# Tuning a minibinder against a BFN domain protein

The target is a BFN domain-containing protein from Clostridia.

Target sequence: MFFIIQVKVKGIGTSQNGESYAVLLSDMEETKILPIVVGSYEAQGIISALKGQQPPRPMTYDLTKSMCDHLGGDIEKIVITEVKDDIFYANIYLSQDKTETFQIDSRPSDAIAMALRYEAPIYINFQLIEFTCDYEDLIDEQNDAR

Starting binder: NRPARFRAPGVLEGVRYVVFQLGSDPDAWVVVSVDPDDRLTVEVLDRPGPRVTELLREWRARQ

In silico complex, binder last:
Amino acid sequence: MFFIIQVKVKGIGTSQNGESYAVLLSDMEETKILPIVVGSYEAQGIISALKGQQPPRPMTYDLTKSMCDHLGGDIEKIVITEVKDDIFYANIYLSQDKTETFQIDSRPSDAIAMALRYEAPIYINFQLIEFTCDYEDLIDEQNDAR
Amino acid sequence: NRPARFRAPGVLEGVRYVVFQLGSDPDAWVVVSVDPDDRLTVEVLDRPGPRVTELLREWRARQ
């Protein structure tokens, strides 16, 4: 049985040298958080979509959206499916003319960047809970009472 | 697109943290904290530093 949990981008952090970023996902009730480490270009693609910024020249994600749109494509959802050999995998669920659906293999960073541009829901496979931590560890002052 | 593995929660100087590590890399860490206004701060570190070292030590002592 394959269960998915809807998530959202909660925040993005960077290293001091600006070459590494962490995209922080949370469930919609903000009880769990999941970090995914990505490169600077992927992070900027996610950031630009979150802020609604349109750069002077299209990023690869904007170009991809334009190509998809011209072919009648839309993104129904994305799902971060598994970790295999310390690498996250994701699927983009693409429809064409709202009838035919395709599953496209993707890195989570690219899938997130595209999902945000299409305002499509983002999910993780429930099995990925083992890679999360409880949000309460960040906000509950009494976590160390025992 | 790599997973970061949870290593420790903790409190330092009144601030709550959770710490993740990329694989077993001693120099690759993600530190998440929450300020009083419920804003998340996410930091990616290229070395553990004293915060991570202390959080790990305290958590391991409690296990």

All structures and binding effects here are computed predictions, not measurements.

## 1. N1D/F20Q

The binder's Asn1 hydrogen-bonds to the target's Phe88 and Ser109, while its Phe20 rests against the target's Pro35 and Cys133. Would you estimate that N1D/F20Q strengthens, weakens or preserves binding?

It weakens it greatly, by this estimate, and no reliable complex emerges. Burying a polar amide in place of a ring, or a new charge, may be costly.

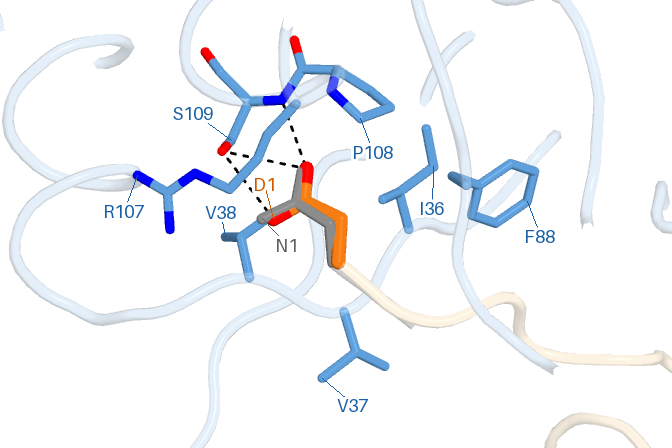
N1D near the target's Phe88 and Ser109, with the old side chain gray, the new one orange and target residues blue. The close-ups each come from a single predicted structure, whose polar contacts are dashed; some don't hold up in repeat predictions, and the text doesn't count them.

## 2. V32A/L40G

The binder's Val32 and Leu40 cover the target's Leu24, also reaching Leu138 and Lys10/Tyr135, respectively. Does V32A/L40G give the target a stronger partner?

No, a much weaker one is predicted, with no dependable placement. Shrinking both side chains probably hollows out a hydrophobic patch.

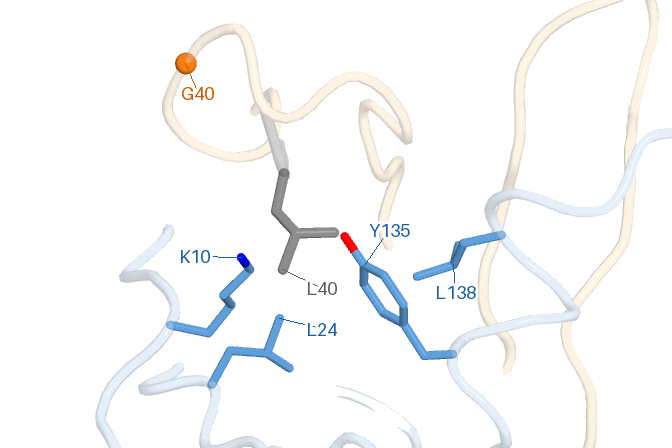
L40G, overlaid on the earlier design's pose, near the target's Lys10, Leu24 and Tyr135.

## 3. P9A/E58L

The binder's Pro9 touches the target's Asp137; its helical Glu58 makes no lasting contact. Might the P9A/E58L variant be expected to bind more poorly?

No, it should bind better, and it becomes the running best. Ala9 meets the target's Leu138, Leu58 stays off the interface, and the binder's Ser24 gains a backbone hydrogen bond to the target's Asp86. Removing proline may relax the first strand, though either mutation could be responsible.

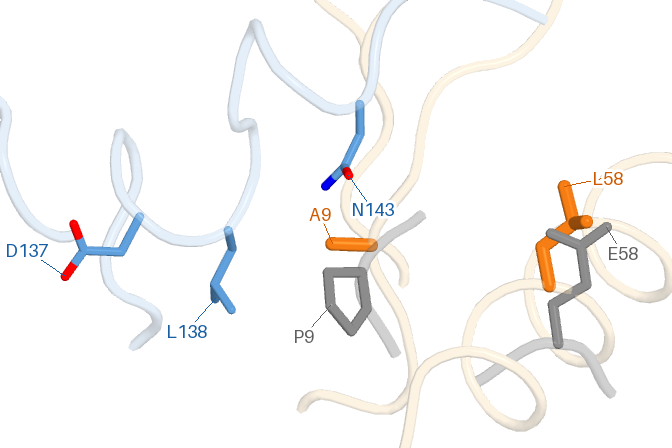
P9A/E58L with the target's Asp137, Leu138 and Asn143.

## 4. V18P/L22F

On the binder's second strand, Val18 contacts the target's Cys133 and Leu22 its Val37. Could V18P/L22F boost affinity?

No, binding is predicted to drop sharply, and no trustworthy pose is found. Proline lacks a backbone NH and may disrupt the strand; phenylalanine may add crowding.

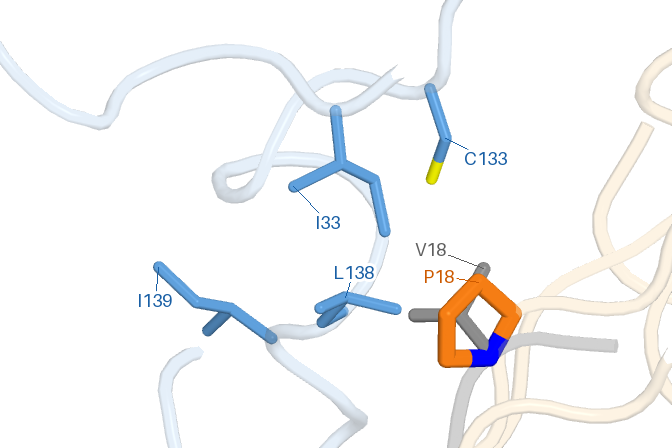
V18P near the target's Ile33, Cys133 and Leu138.

## 5. A4T/E13D

The binder's Ala4 grazes the target's Pro35 and Phe131, while its loop residue Glu13 has no stable contact. What is your estimate for A4T/E13D?

Binding weakens, by this estimate. Thr4 hydrogen-bonds to the target's Pro35 backbone, but the binder's Ala9, Ser24 and Leu40 lose contacts, which may outweigh the gain.

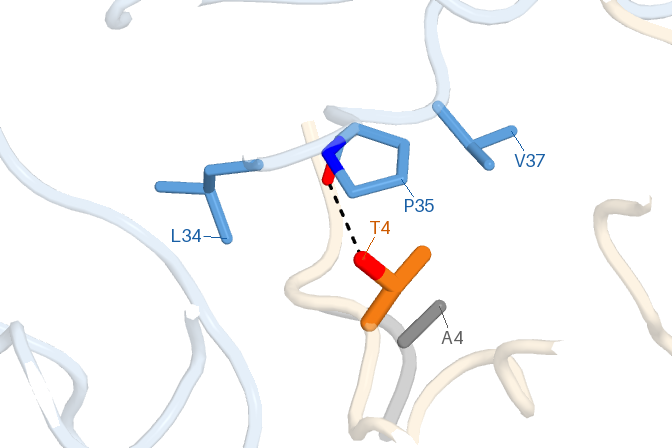
A4T beside the target's Leu34, Pro35 and Val37.

## 6. A4T/A9V

Here the binder's Ala4, lightly touching the target's Pro35 and Phe131, changes along with Ala9, which lies against the target's Leu138. Does A4T/A9V make a stronger partner than the running best?

No, a weaker one in the prediction. Thr4 forms the same bond, and Val9 only brushes the target's Leu138. Both Thr4 variants lose ground, hinting that a branched residue fits poorly there.

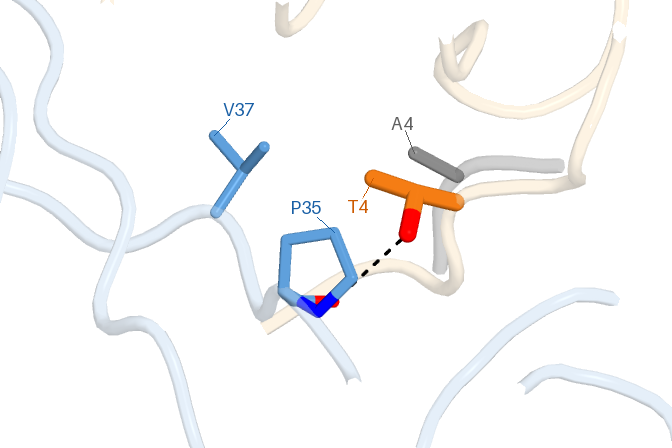
A4T beside the target's Pro35 and Val37.

## 7. E13I/V34T

The binder's Glu13 has no regular partner, and its Val34 touches the target's Tyr135. Might E13I/V34T bind more poorly?

Yes, poorer binding is expected. Ile13 finds no partner either. Thr34 hydrogen-bonds to the target's Leu138 backbone, but the binder's Ala9 loses that leucine and its Ser24 loses the target's Asp86, perhaps an unfavorable exchange.

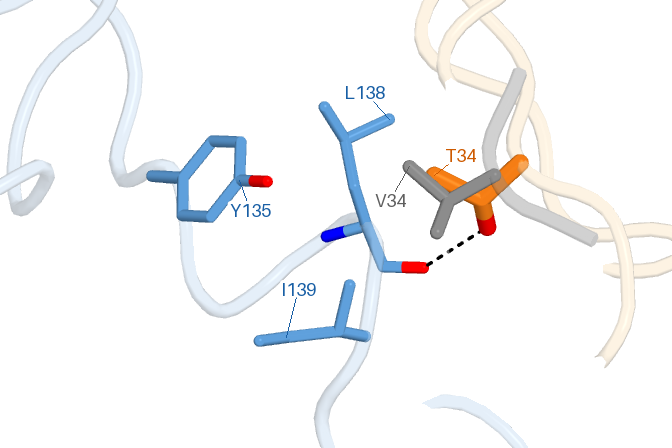
V34T near the target's Tyr135, Leu138 and Ile139.

## 8. G23I/S24A

In a binder loop, Gly23 skims the target's Asp86 and Ser24 makes a backbone hydrogen bond with it. Could G23I/S24A boost binding?

Yes, the predicted boost is large, and this becomes the running best. Ala24 gives up the bond, but Ile23 settles against the target's Asp86 and Phe131. The binder's Val30 and Val42 also pick up the target's Pro35 and Ile12. Added nonpolar packing plausibly explains the pair's gain.

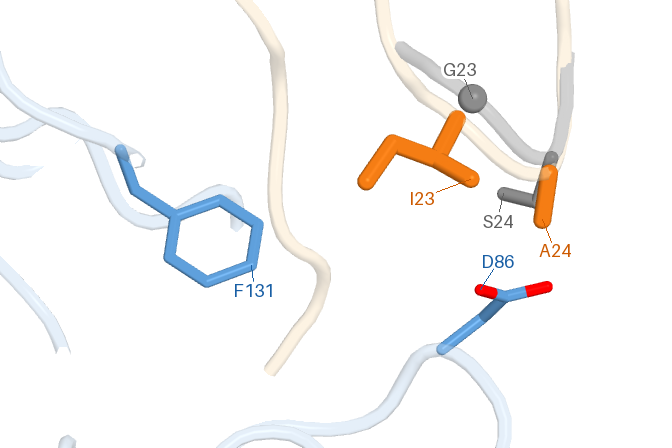
G23I/S24A with the target's Asp86 and Phe131.

## 9. V30M/V34N

On the binder's third strand, Val30 meets the target's Ala22 and Pro35, and Val34 now meets its Leu138. Would V30M/V34N strengthen, weaken or preserve binding?

It weakens it severely, by this estimate. Met30 keeps the same partners, while Asn34 loses contact, as does the binder's Phe20 with the target's Ile33. Methionine's length or asparagine's polarity may unsettle the sheet's fit.

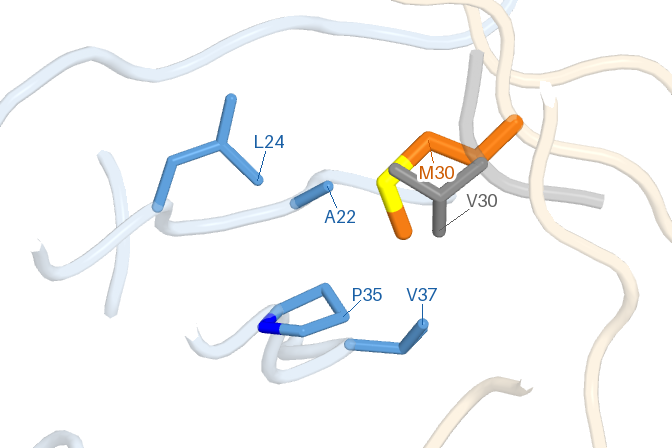
V30M among the target's Ala22, Leu24, Pro35 and Val37.

## 10. F20Y/L22Y

The binder's Phe20 sits against the target's Ile33, Pro35 and Cys133, and its Leu22 against the target's Val37. Does F20Y/L22Y yield a stronger partner?

No, a far weaker one is predicted. Tyr22 keeps its contact. Tyr20 hydrogen-bonds to the target's Ile33 backbone but leaves Cys133, suggesting that a hydroxyl displaces the ring in this nonpolar site.

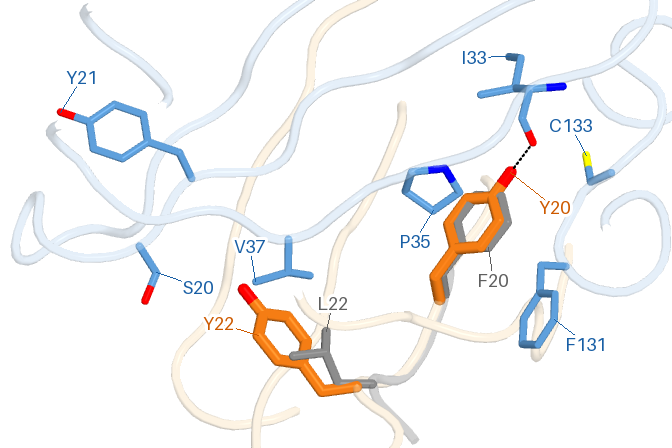
F20Y/L22Y near the target's Ile33, Pro35, Val37 and Cys133.

## 11. N1S/P3T

The binder's Asn1 bonds to the target's Phe88 and Ser109, and its Pro3 nestles among the target's Val83, Asp86, Phe88 and Phe131. Might N1S/P3T bind more poorly?

Yes, poorer binding is expected. Thr3 adds hydrogen bonds to the target's Asp86 backbone, but Ser1 loses those to Ser109. Serine may be too short, and losing proline may loosen the terminus.

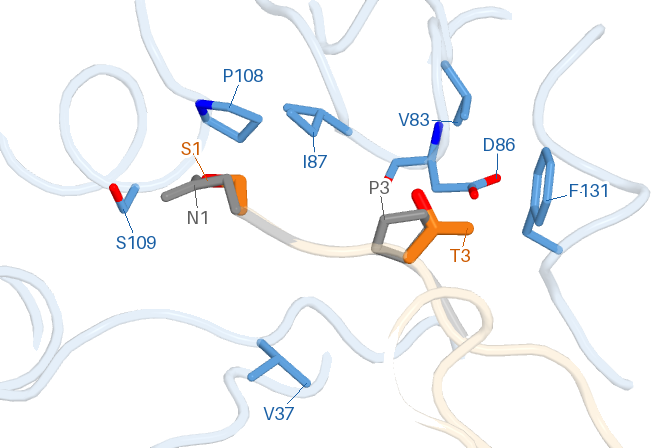
N1S/P3T near the target's Val83, Asp86, Pro108 and Ser109.

## 12. N1L/L22M

The binder's Asn1 engages both the side chain and backbone of the target's Ser109, while its Leu22 leans on the target's Val37. Could N1L/L22M raise affinity?

No, a steep fall is predicted, without a credible complex. Leucine's side chain cannot hydrogen-bond, a likely cost, though Met22 may contribute.

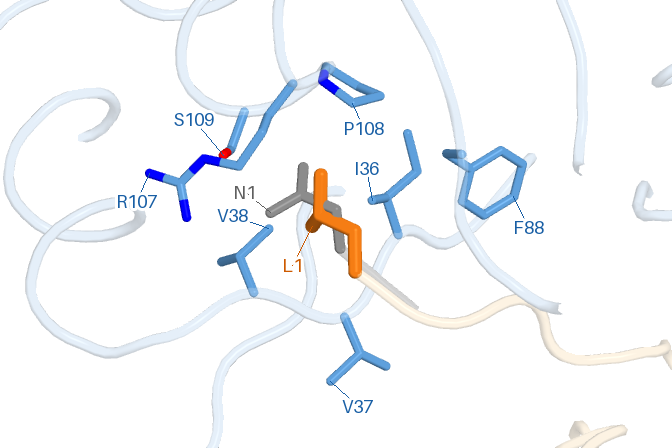
N1L near the target's Phe88, Pro108 and Ser109.

## 13. N1D/L22Y

Again the binder's Asn1, bonded to the target's Ser109, changes with Leu22, beside the target's Val37. How would you estimate N1D/L22Y fares?

Binding weakens, by this estimate. Asp1 retains the hydrogen bonds and Tyr22 adds one to the target's Ser20, so the contacts do not explain the decline. Both mutations did worse when paired with changes to the binder's Phe20, which suggests that ring matters.

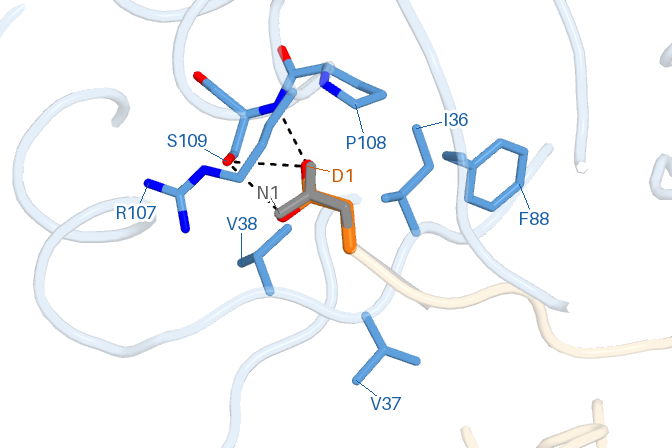
N1D near the target's Ile36, Phe88, Pro108 and Ser109.

## 14. R5E/L22Q

The binder's Arg5 lies along the target's Phe131, and its Leu22 touches the target's Val37. Does R5E/L22Q offer a stronger partner?

No, a roughly equivalent one is predicted, so the running best stands. Glu5 loses contact, while Gln22 still reaches the target's Val37. Both positions seem somewhat tolerant, unless their effects cancel.

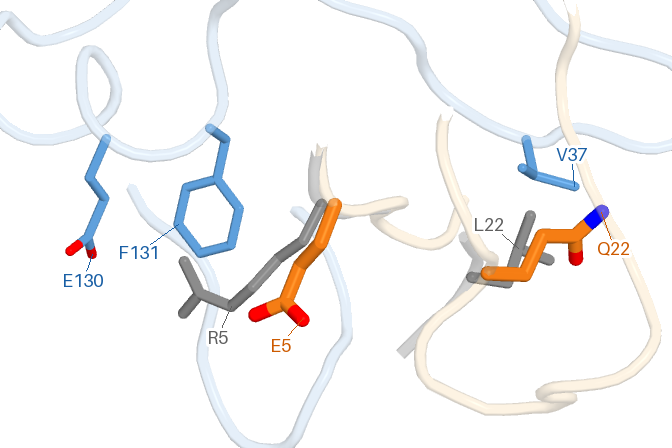
R5E/L22Q with the target's Val37, Glu130 and Phe131.

## 15. V18Y/D46E

The binder's Val18 contacts the target's Cys133 and Leu138; its loop residue Asp46 has no lasting partner. Might V18Y/D46E bind more poorly?

No, it should bind better, and it becomes the running best. Tyr18 additionally reaches the target's Ile33 and Tyr135, Glu46 grazes its Ser15 and Asn17, and the binder's Arg5 forms a salt bridge with the target's Glu130. The ring probably fills spare room, though Glu46 may help too.

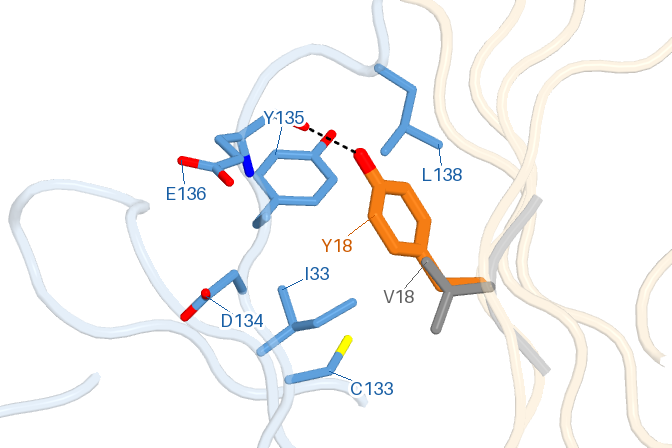
V18Y among the target's Ile33, Cys133, Tyr135 and Leu138.

## 16. N1Q/V42P

The binder's Asn1 bonds to the target's Phe88 and Ser109, and its Val42 covers the target's Gly11, Ile12, Gly13 and Leu24. Could N1Q/V42P boost binding?

No, a large reduction is predicted. Gln1 preserves the hydrogen bonds, but Pro42 keeps only a faint touch on the target's Ile12, and the binder shifts. Proline likely distorts the fourth strand.

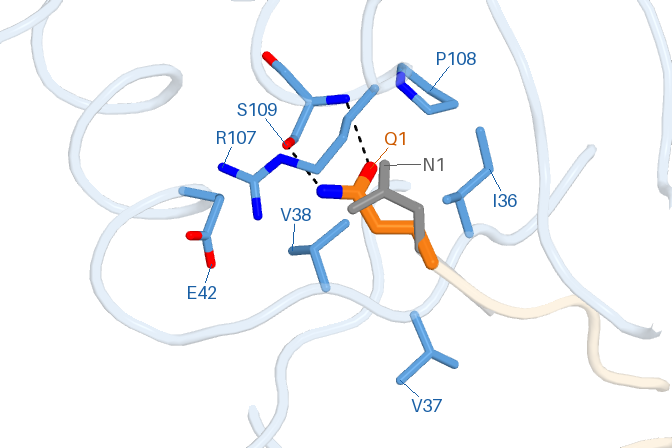
N1Q near the target's Val38, Arg107, Pro108 and Ser109.

## 17. P3W/V30I

The binder's Pro3 fits among the target's Val83, Asp86, Phe88 and Phe131, and its Val30 against the target's Ala22 and Pro35. Does P3W/V30I strengthen, weaken or preserve binding?

It weakens it greatly, by this estimate. Ile30 additionally reaches the target's Val37, but Trp3 and the binder's Arg5 and Ile23 all lose the target's Phe131, and the salt bridge breaks. Tryptophan is probably too bulky.

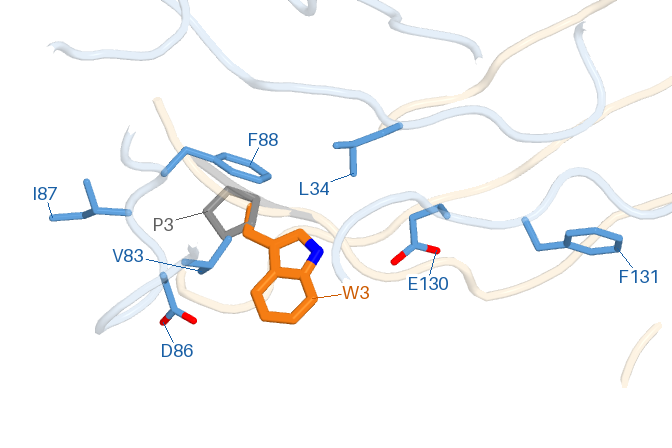
P3W near the target's Val83, Asp86, Phe88 and Phe131.

## 18. F6I/L58Y

The binder's Phe6 touches the target's Cys133, while its Leu58 makes no regular contact. Does F6I/L58Y make a stronger partner?

No, a weaker one is predicted. Ile6 keeps its partner and Tyr58 finds none. The binder's Val30 and Val32 lose the target's Pro35 and Ile33, perhaps through repacking within the binder.

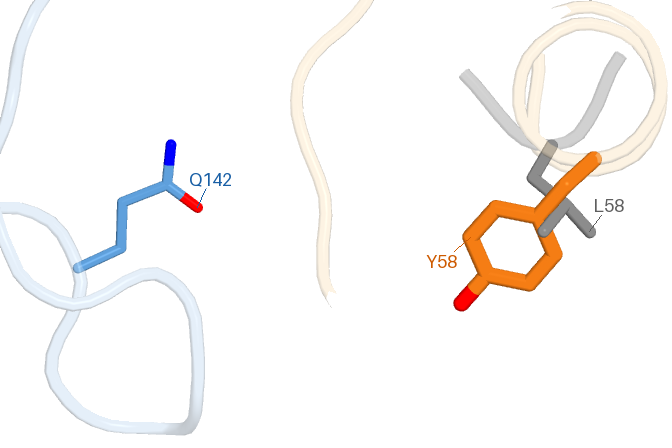
L58Y with the target's Gln142.

## 19. R16W/E43S

The binder's Arg16 rests against the target's Leu138, and its Glu43 just brushes the target's Thr14. Might R16W/E43S bind more poorly?

Yes, poorer binding is expected. Both new residues keep those contacts, but the binder's Ala9 loses the target's Leu138, possibly crowded out by tryptophan.

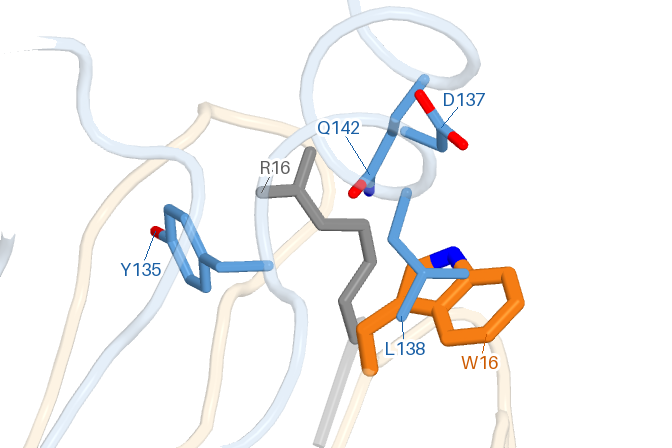
R16W near the target's Tyr135, Asp137 and Leu138.

## What this target wants from a binder

The overall best is variant 15, which carries P9A/V18Y/G23I/S24A/D46E/E58L and is predicted to bind far better than the starting design.

Final binder: NRPARFRAAGVLEGVRYYVFQLIADPDAWVVVSVDPDDRLTVEVLERPGPRVTELLRLWRARQ

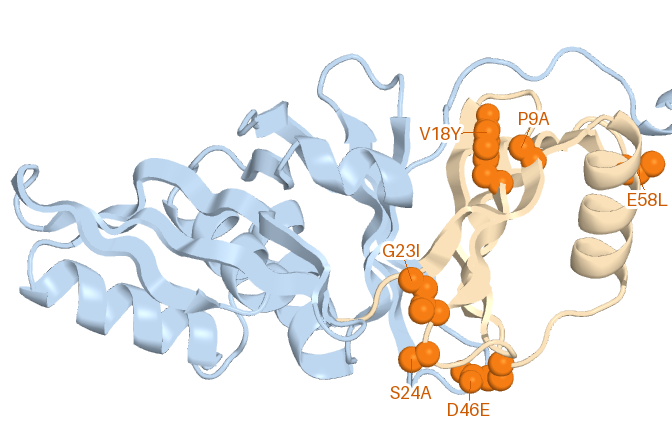
The final complex, with the target pale blue, the binder pale orange and side chains changed from the start as orange spheres.

The predictions favor a polar anchor beside a broad hydrophobic sheet, although paired mutations leave individual contributions uncertain. At the binder's terminus, they favor Asn1 bonding to the target's Ser109 and Phe88, with compact Pro3 and nonpolar Ile23 against the target's Phe131.

Across the sheet, they favor aromatic Tyr18 and Phe20 over the target's Ile33 and Cys133, with Phe6 alongside and small Ala9 by the target's Leu138. The binder's Val30, Val32, Val34, Leu40 and Val42 supply aliphatic cover, and its Val44 pairs backbones with the target's Thr14.

The predictions disfavor variants that introduce strand prolines, shrink the binder's residues 32 and 40, add polar groups at 20 or 34, or put tryptophan at 3 or 16. An extra hydrogen bond seldom appears to repay lost packing.